Side-chain swaps in a minibinder against a bacterial nucleic acid-binding protein

A tyrosine on a loop was the landmark of the site, which otherwise lay mostly across helices of the target, a bacterial nucleic acid-binding protein. A 68-residue minibinder met this surface chiefly through its second helix. Every structure and every effect on binding described here was computed, not measured.

The target sequence: MKTLFIDTWGWFNIFNRKEKHHQQVIQLYKEVQNKQGTIITTDYVLDEVYTLLFKRLPVDLAVKAFETLSTAVEKGYLNLVWITPERFEASQKLRLKFQDKPDISFTDLTSMVVMQELGITDILTGDAHFTHVGMNFVLFP

The starting binder: MTPAERLAEEYLAQGLLSPNDVFAAMLRKYLGPDPDDPDDDEAEREGLSDEEIMEKALRRIARRKARQ

In silico complex, binder last:
């Protein structure tokens, strides 16, 4: 595994030790790190992460996680892919293609666009929707 | 800038670590002890601040890469 996309579910499981899948997610991240793999996410994913951290965690833990991510983005330590106008427009087209699947969030559609563009198949997510779109995504854990 | 952040920038400037290595060190407090690193265990972490955990992780990653 050279590149792993991490979505909102994945980040939350990293930062919240009480999550059911926390240990599985931590182990997977360590495996990627040990093979010197690359971690990728998007600004739209981080929008959801920042919202979720403050909704679900005690404020002191939410602030620590927020500061870790925001510093990593600011300093360029995290490989952040921006949803450009072109990617946004591609996501709108994908929304219409999957109009029969309204439970797929727009953020998930932007993630799918980025993953296809960059040739990324491996995603750290608990969302089965990624297997429903015929794009050969492989879900982890 | 904290001491661990200063060390990270020094390692980056020297080409000893990649940005992804630095991020892994920043996350180490959430990831727990590294089972593949004999110097990273729960007893050593007792009493360490998040900052100290990051600094130790940076040095461990740099040593591991130097041996490759």
């Amino acid at each position: 595994m050279k590149t792993l996309f991490i979505d909102t579910w994945g980040w939350f499981n990293i930062f919240n030790r009480k999550e059911k899948h926390h240990q599985q997610v931590i182990q997977l991240y360590k495996e990627v790190q040990n093979k010197q793999g690359t971690i990728i996410t998007t600004d739209y994913v981080l929008d959801e992460v920042y919202t979720l951290l403050f909704k679900r965690l005690p404020v002191d833990l939410a602030v620590k996680a927020f500061e870790t991510l925001s510093t990593a983005v600011e300093k360029g330590y995290l490989n952040l892919v921006w949803i450009t106008p072109e990617r946004f427009e591609a996501s709108q087209k994908l929304r219409l293609k999957f109009q029969d699947k309204p439970d797929i969030s727009f953020t998930d559609l932007t993630s799918m666009v980025v993953m296809q563009e960059l040739g990324i198949t491996d995603i750290l997510t608990g969302d089965a929707h990624f297997t429903h779109v015929g794009m050969n995504f492989v879900l982890f854990p | 800038m904290t001491p661990a952040e200063r060390l990270a920038e020094e390692y980056l400037a020297q080409g000893l670590l990649s940005p992804n290595d630095v991020f892994a060190a920043m996350l180490r407090k959430y990831l727990g002890p590294d089972p593949d690193d004999p110097d990273d265990d729960e007893a050593e972490r007792e009493g360490l601040s998040d900052e100290e955990i990051m600094e130790k992780a940076l040095r461990r990653i740099a040593r591991r890469k130097a041996r490759q």

Each round altered the parent sequence, meaning the best design so far, and was compared with it. Swapped residues always belong to the binder, and the partners they touch belong to the target.

The first round put tryptophan in place of both Val22 and Tyr30 in helix 2. Val22 had rested on the landmark, Tyr77, while Tyr30 had touched Phe15 and hydrogen-bonded to the Ala65 backbone. Predicted affinity fell sharply, and no reliable complex emerged. Crowding was plausible, though this round could not separate the swaps.

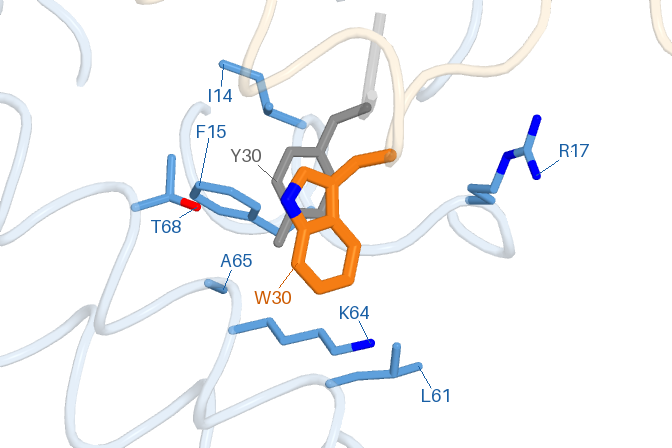
Tryptophan in place of Tyr30 near target Phe15 and Ala65, with the old side chain gray, the new one orange and target residues blue. These views use one predicted model apiece and draw its polar contacts as dashes; only those that persist from model to model count as bonds in the text.

Round two tried histidine in place of Met26, which lay against Thr68, Thr71, Ala72 and Tyr77, and tryptophan in place of Gly32, a loop residue with no lasting partner. The pair was inferior by the score. Both new residues made hydrogen bonds, but position 26 and the binder's Pro19 lost Tyr77, which may have outweighed those additions.

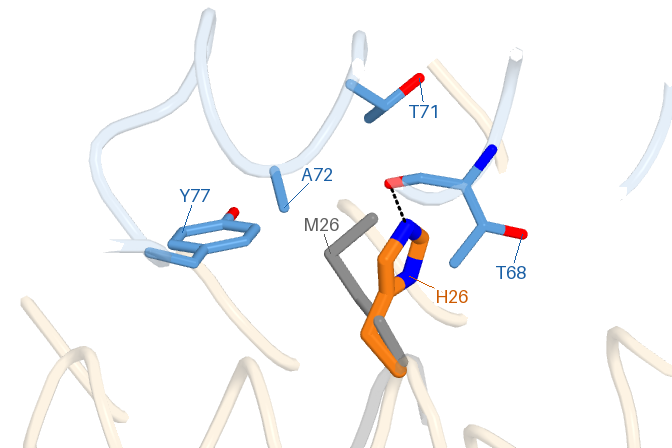
Histidine in place of Met26, near target Thr68, Thr71, Ala72 and Tyr77.

Next came isoleucine in place of Phe23, which nestled among Trp11, Ala72, Tyr77 and Leu78, with threonine in place of Lys65, which grazed Gln36 from helix 4. Predicted affinity fell. Ile23 kept only Tyr77 and Leu78, Thr65 found no partner, and the binder's Asn20 lost its bond to Gly37. The shorter isoleucine perhaps left a hydrophobic pocket underfilled.

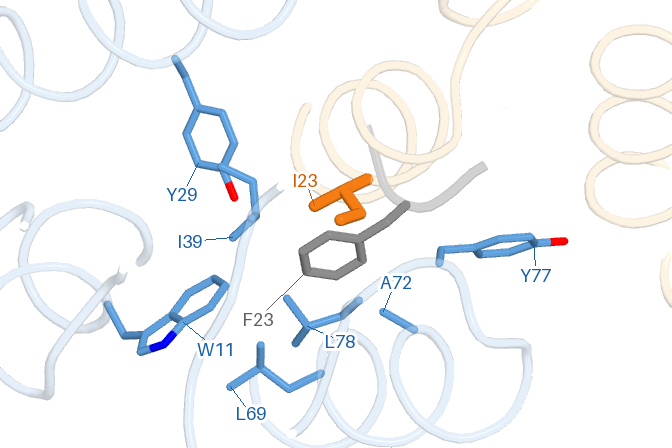
Isoleucine in place of Phe23, near target Trp11, Ala72 and Leu78.

Round four placed lysine in place of Glu9, which hydrogen-bonded to Tyr77 from helix 1, and valine in place of Met26, the neighbor of Thr68, Thr71, Ala72 and Tyr77. The combination was predicted to be tolerated but was not kept. Lys9 made no stable contact and Val26 touched only Tyr77, suggesting that the lost interactions were dispensable.

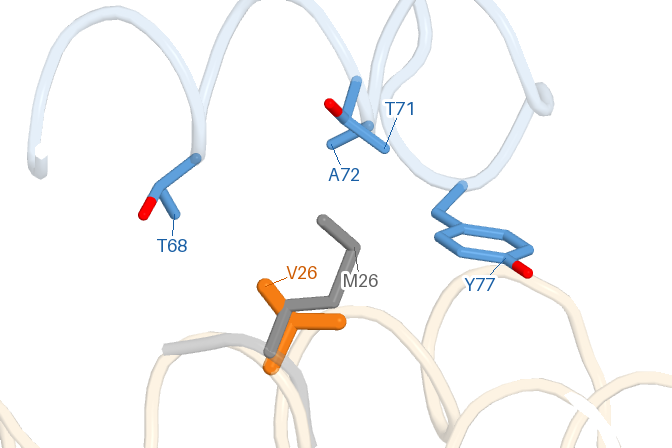
Valine in place of Met26, near target Thr68 and Tyr77.

Round five put aspartate in place of Phe23, in the pocket by Trp11 and Leu78. The predicted loss was large, and the binder could not be placed with confidence. Burying a charge among nonpolar groups is costly, which probably explained it.

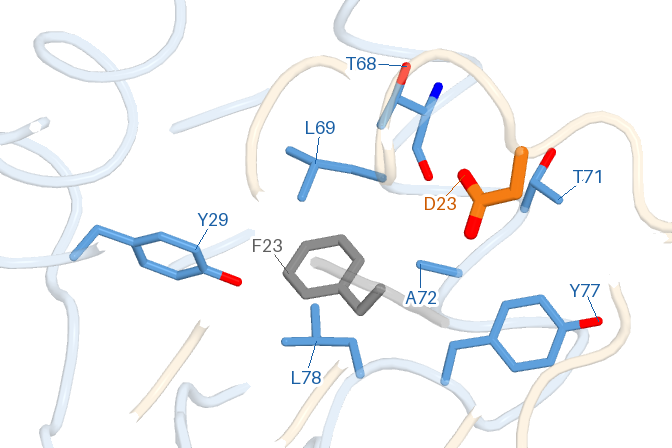
Aspartate in place of Phe23, overlaid on the parent's pose near target Ala72, Tyr77 and Leu78.

In round six, tyrosine stood in place of Val22, against Tyr77. This was far inferior by the score. The new ring still touched Tyr77, but the binder's Met26 no longer did, so the extra bulk may have disturbed the fit there.

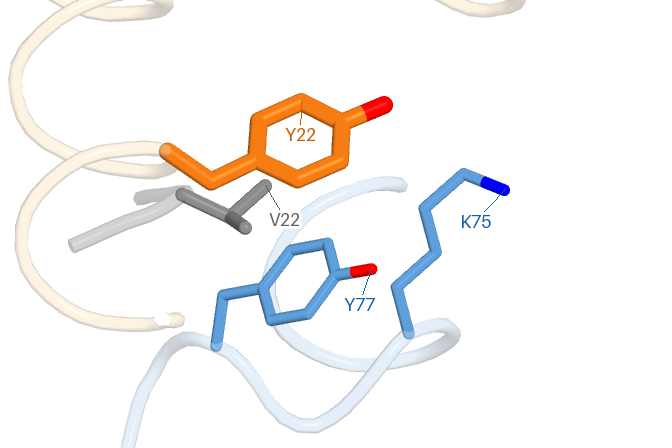
Tyrosine in place of Val22, near target Lys75 and Tyr77.

Round seven combined glycine in place of Leu27, which contacted Phe15 and Tyr29, with tryptophan in place of the unengaged Gly32. Predicted affinity fell steeply, leaving no trustworthy pose. Glycine removes a hydrophobic side chain and tends to loosen helices, making it a likely culprit, although it was never tested alone.

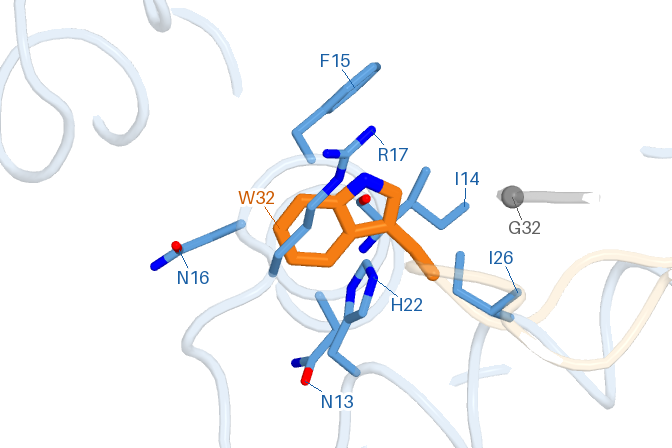
Tryptophan in place of Gly32, overlaid on the parent's pose near target Phe15, Arg17 and His22.

Round eight tried phenylalanine in place of Gln68, the binder's last residue, which had no regular partner. Predicted affinity held level, and the parent sequence stayed. The ring likewise found nothing to settle against.

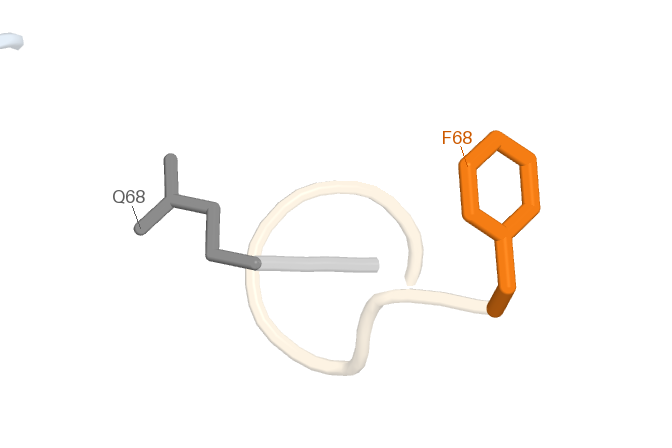
Phenylalanine in place of Gln68, with the old binder overlaid on the new pose and no target residue close enough to draw.

Round nine put histidine in place of Asn20, which hydrogen-bonded to the Gly37 backbone from early in helix 2. The swap was predicted to be tolerated, without displacing the parent sequence. Histidine leaned on Thr38 instead, apparently an even trade.

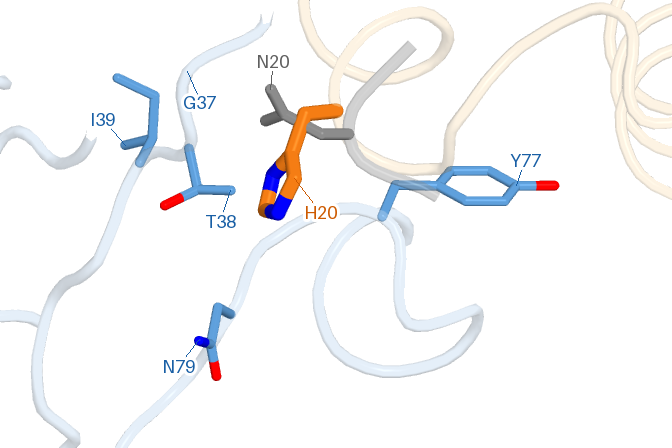
Histidine in place of Asn20, near target Gly37, Thr38 and Ile39.

Round ten tested isoleucine in place of Phe23 alone, amid Trp11, Ala72, Tyr77 and Leu78. It was predicted to be damaging. Isoleucine gained Ile39 but missed Trp11 and Ala72, and a new salt bridge from binder Asp34 to Lys30 did not compensate. This swap could therefore have accounted for round three.

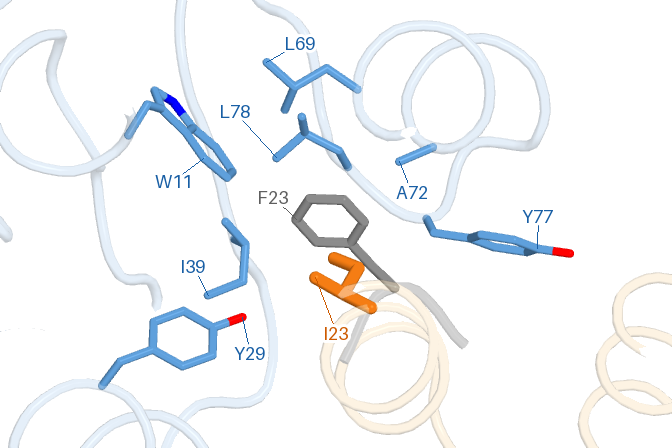
Isoleucine in place of Phe23, near target Trp11, Ile39 and Ala72.

Round eleven paired phenylalanine in place of Glu9, the hydrogen-bond partner of Tyr77, with glutamate in place of the free Gln68. The score scarcely moved, and neither swap was kept. Neither new residue engaged the target, again suggesting that the Glu9 bond mattered little.

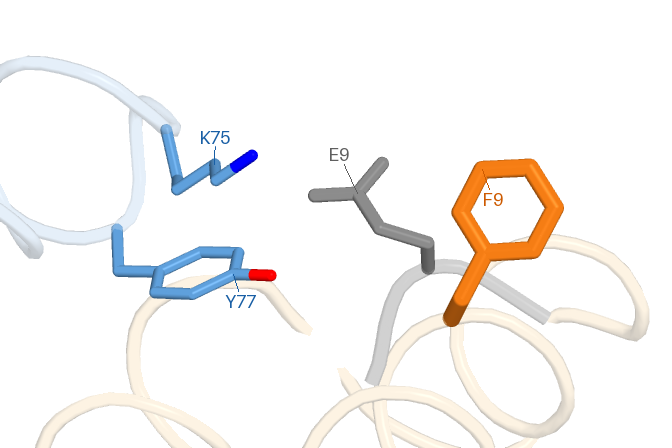
Phenylalanine in place of Glu9, near target Lys75 and Tyr77.

Round twelve isolated tryptophan in place of Val22, beside Tyr77. A large predicted loss followed, with no dependable complex. This swap alone was enough to reproduce the first round's result, and together with the tyrosine variant it implied too little room for a ring.

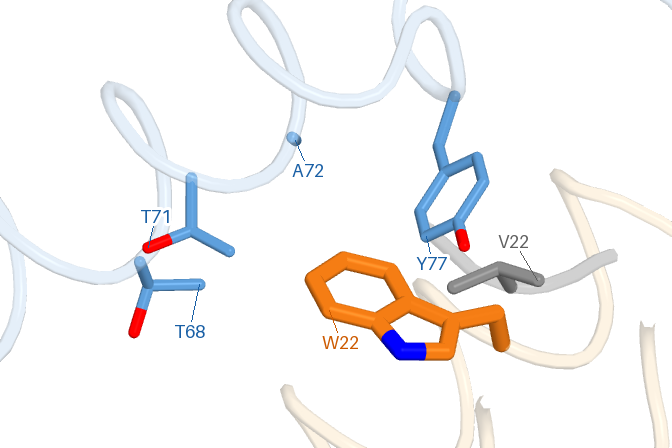
Tryptophan in place of Val22, near target Thr71, Ala72 and Tyr77.

Round thirteen set arginine in place of Phe23, whose ring reached Trp11 and Ala72. Predicted affinity fell. Arginine hydrogen-bonded to Tyr29 and the Tyr77 backbone and lay along Ile39, Tyr77 and Leu78, but these contacts seemed a poor substitute for the aromatic fit.

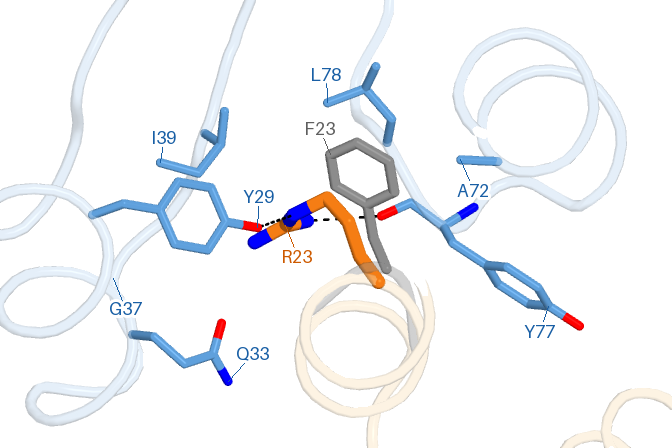
Arginine in place of Phe23, near target Tyr29, Ile39 and Tyr77.

Round fourteen put arginine in place of both Met26, on the patch around Ala72, and Leu31, which touched Ile26 and Tyr29 and bonded through its backbone to Lys30. The result was far inferior by the score. Arg26 lost Ala72, while Arg31 lost Tyr29 and sat near the positive Lys30. Repulsion and poorer packing may both have contributed, despite new salt bridges from binder Asp34 and Asp36 to Lys30.

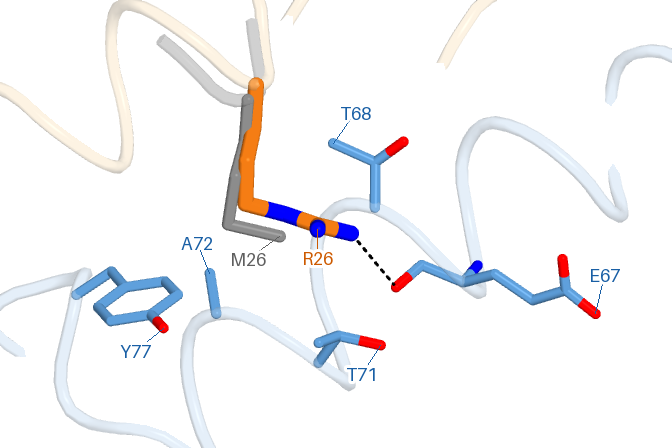
Arginine in place of Met26, near target Thr68, Thr71 and Ala72.

Round fifteen tried arginine in place of Lys65, which only brushed Gln36. Predicted affinity rose, and this became the parent sequence. Arg65 rested against Gln36 and hydrogen-bonded to the Gln33 backbone, probably helped by its longer reach and broad donor group. The binder's Asn20 also gained bonds to Tyr29, while its Phe23 lost touch with Tyr77.

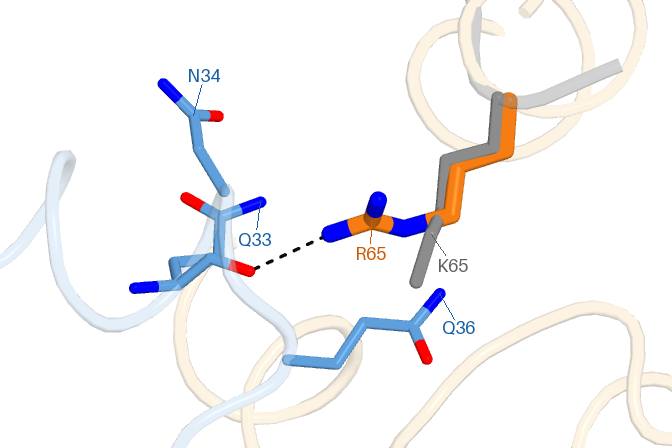
Arginine in place of Lys65 near target Gln33, Asn34 and Gln36, with the old binder overlaid on the new pose.

Round sixteen put leucine in place of Phe23, now surrounded by Trp11, Tyr29, Ala72 and Leu78. The variant was inferior by the score. Leucine touched Ile39, Tyr77 and Leu78 but, like isoleucine and arginine, missed Trp11 and Ala72. Being hydrophobic was apparently not enough.

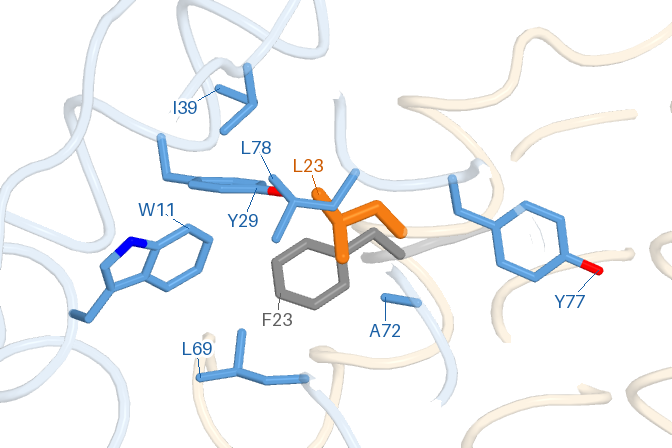
Leucine in place of Phe23, near target Trp11, Ala72 and Leu78.

Round seventeen combined aspartate in place of Asn20, then engaged with Tyr29, Gln33 and the Gly37 backbone, and alanine in place of Glu46, which had no steady partner in its seat on helix 3. The pair was predicted to be advantageous, and both swaps were carried forward. Asp20 lay against Thr38 and hydrogen-bonded to the Ile39 backbone, while Ala46 stayed unengaged. A carboxylate suits a strand's exposed backbone amide, and alanine favors helices, so either could have helped.

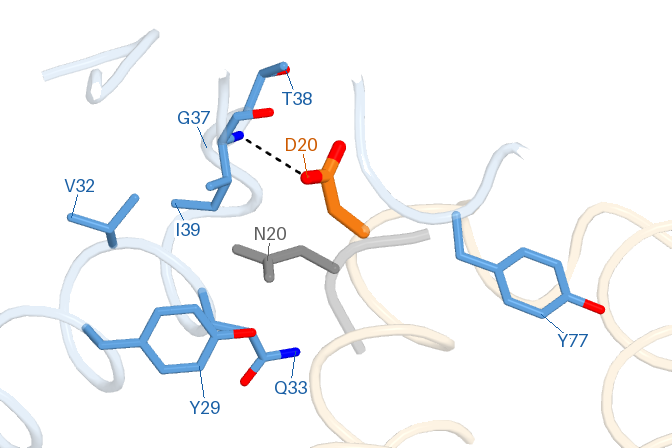
Aspartate in place of Asn20, near target Tyr29, Thr38 and Ile39.

Round eighteen placed asparagine in place of Ala8, which lightly touched Tyr77 from helix 1. Predicted affinity fell sharply. With no credible pose, contacts could not explain the result, though a larger polar group may have fitted badly there.

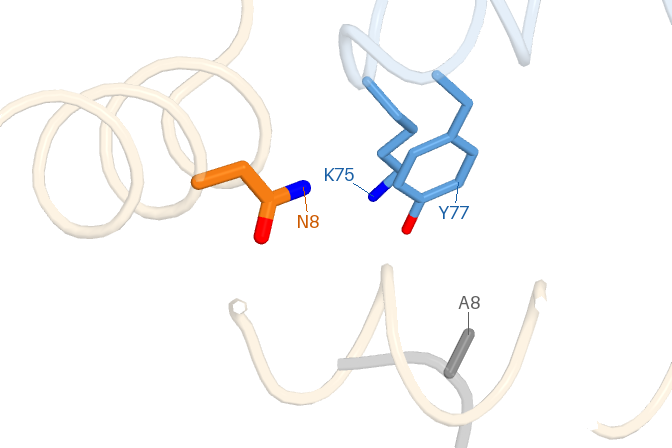
Asparagine in place of Ala8, overlaid on the parent's pose near target Lys75 and Tyr77.

The best design overall came from round seventeen and carried Asp20, Ala46 and Arg65. It was far superior to the start by the score, with a confidently modelled interface.

Its sequence: MTPAERLAEEYLAQGLLSPDDVFAAMLRKYLGPDPDDPDDDEAERAGLSDEEIMEKALRRIARRRARQ

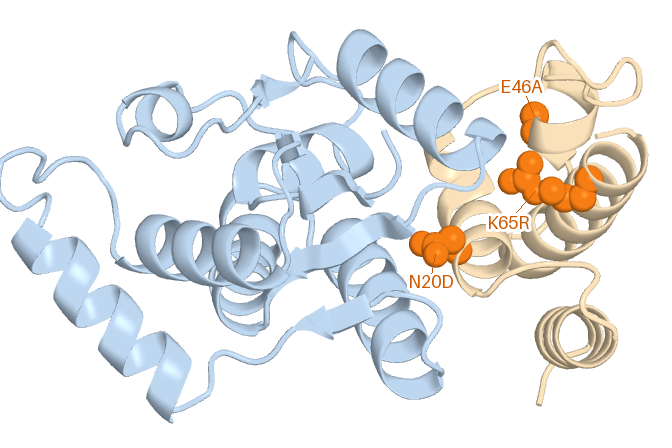
The whole final complex, with the target pale blue, the binder pale orange and the side chains that differ from the start as orange spheres.

Against this target, the predictions favored a hydrophobic face on binder helix 2. Position 23 preferred phenylalanine, reaching the target's Trp11 and Ala72, over every aliphatic or charged alternative tried. Beside the target's Tyr77, compact side chains were favored: valine rather than an aromatic at 22, and alanine rather than asparagine at 8. Binder Leu27 and Leu31, covering the target's Phe15, Ile26 and Tyr29, looked worth keeping, though the evidence against glycine at 27 and arginines at 26 and 31 came only from paired swaps. Binder positions 9 and 68 were permissive. At the rim, the predictions favored polar groups that reached the target's backbone: arginine at 65 and, in company with Ala46, aspartate at 20.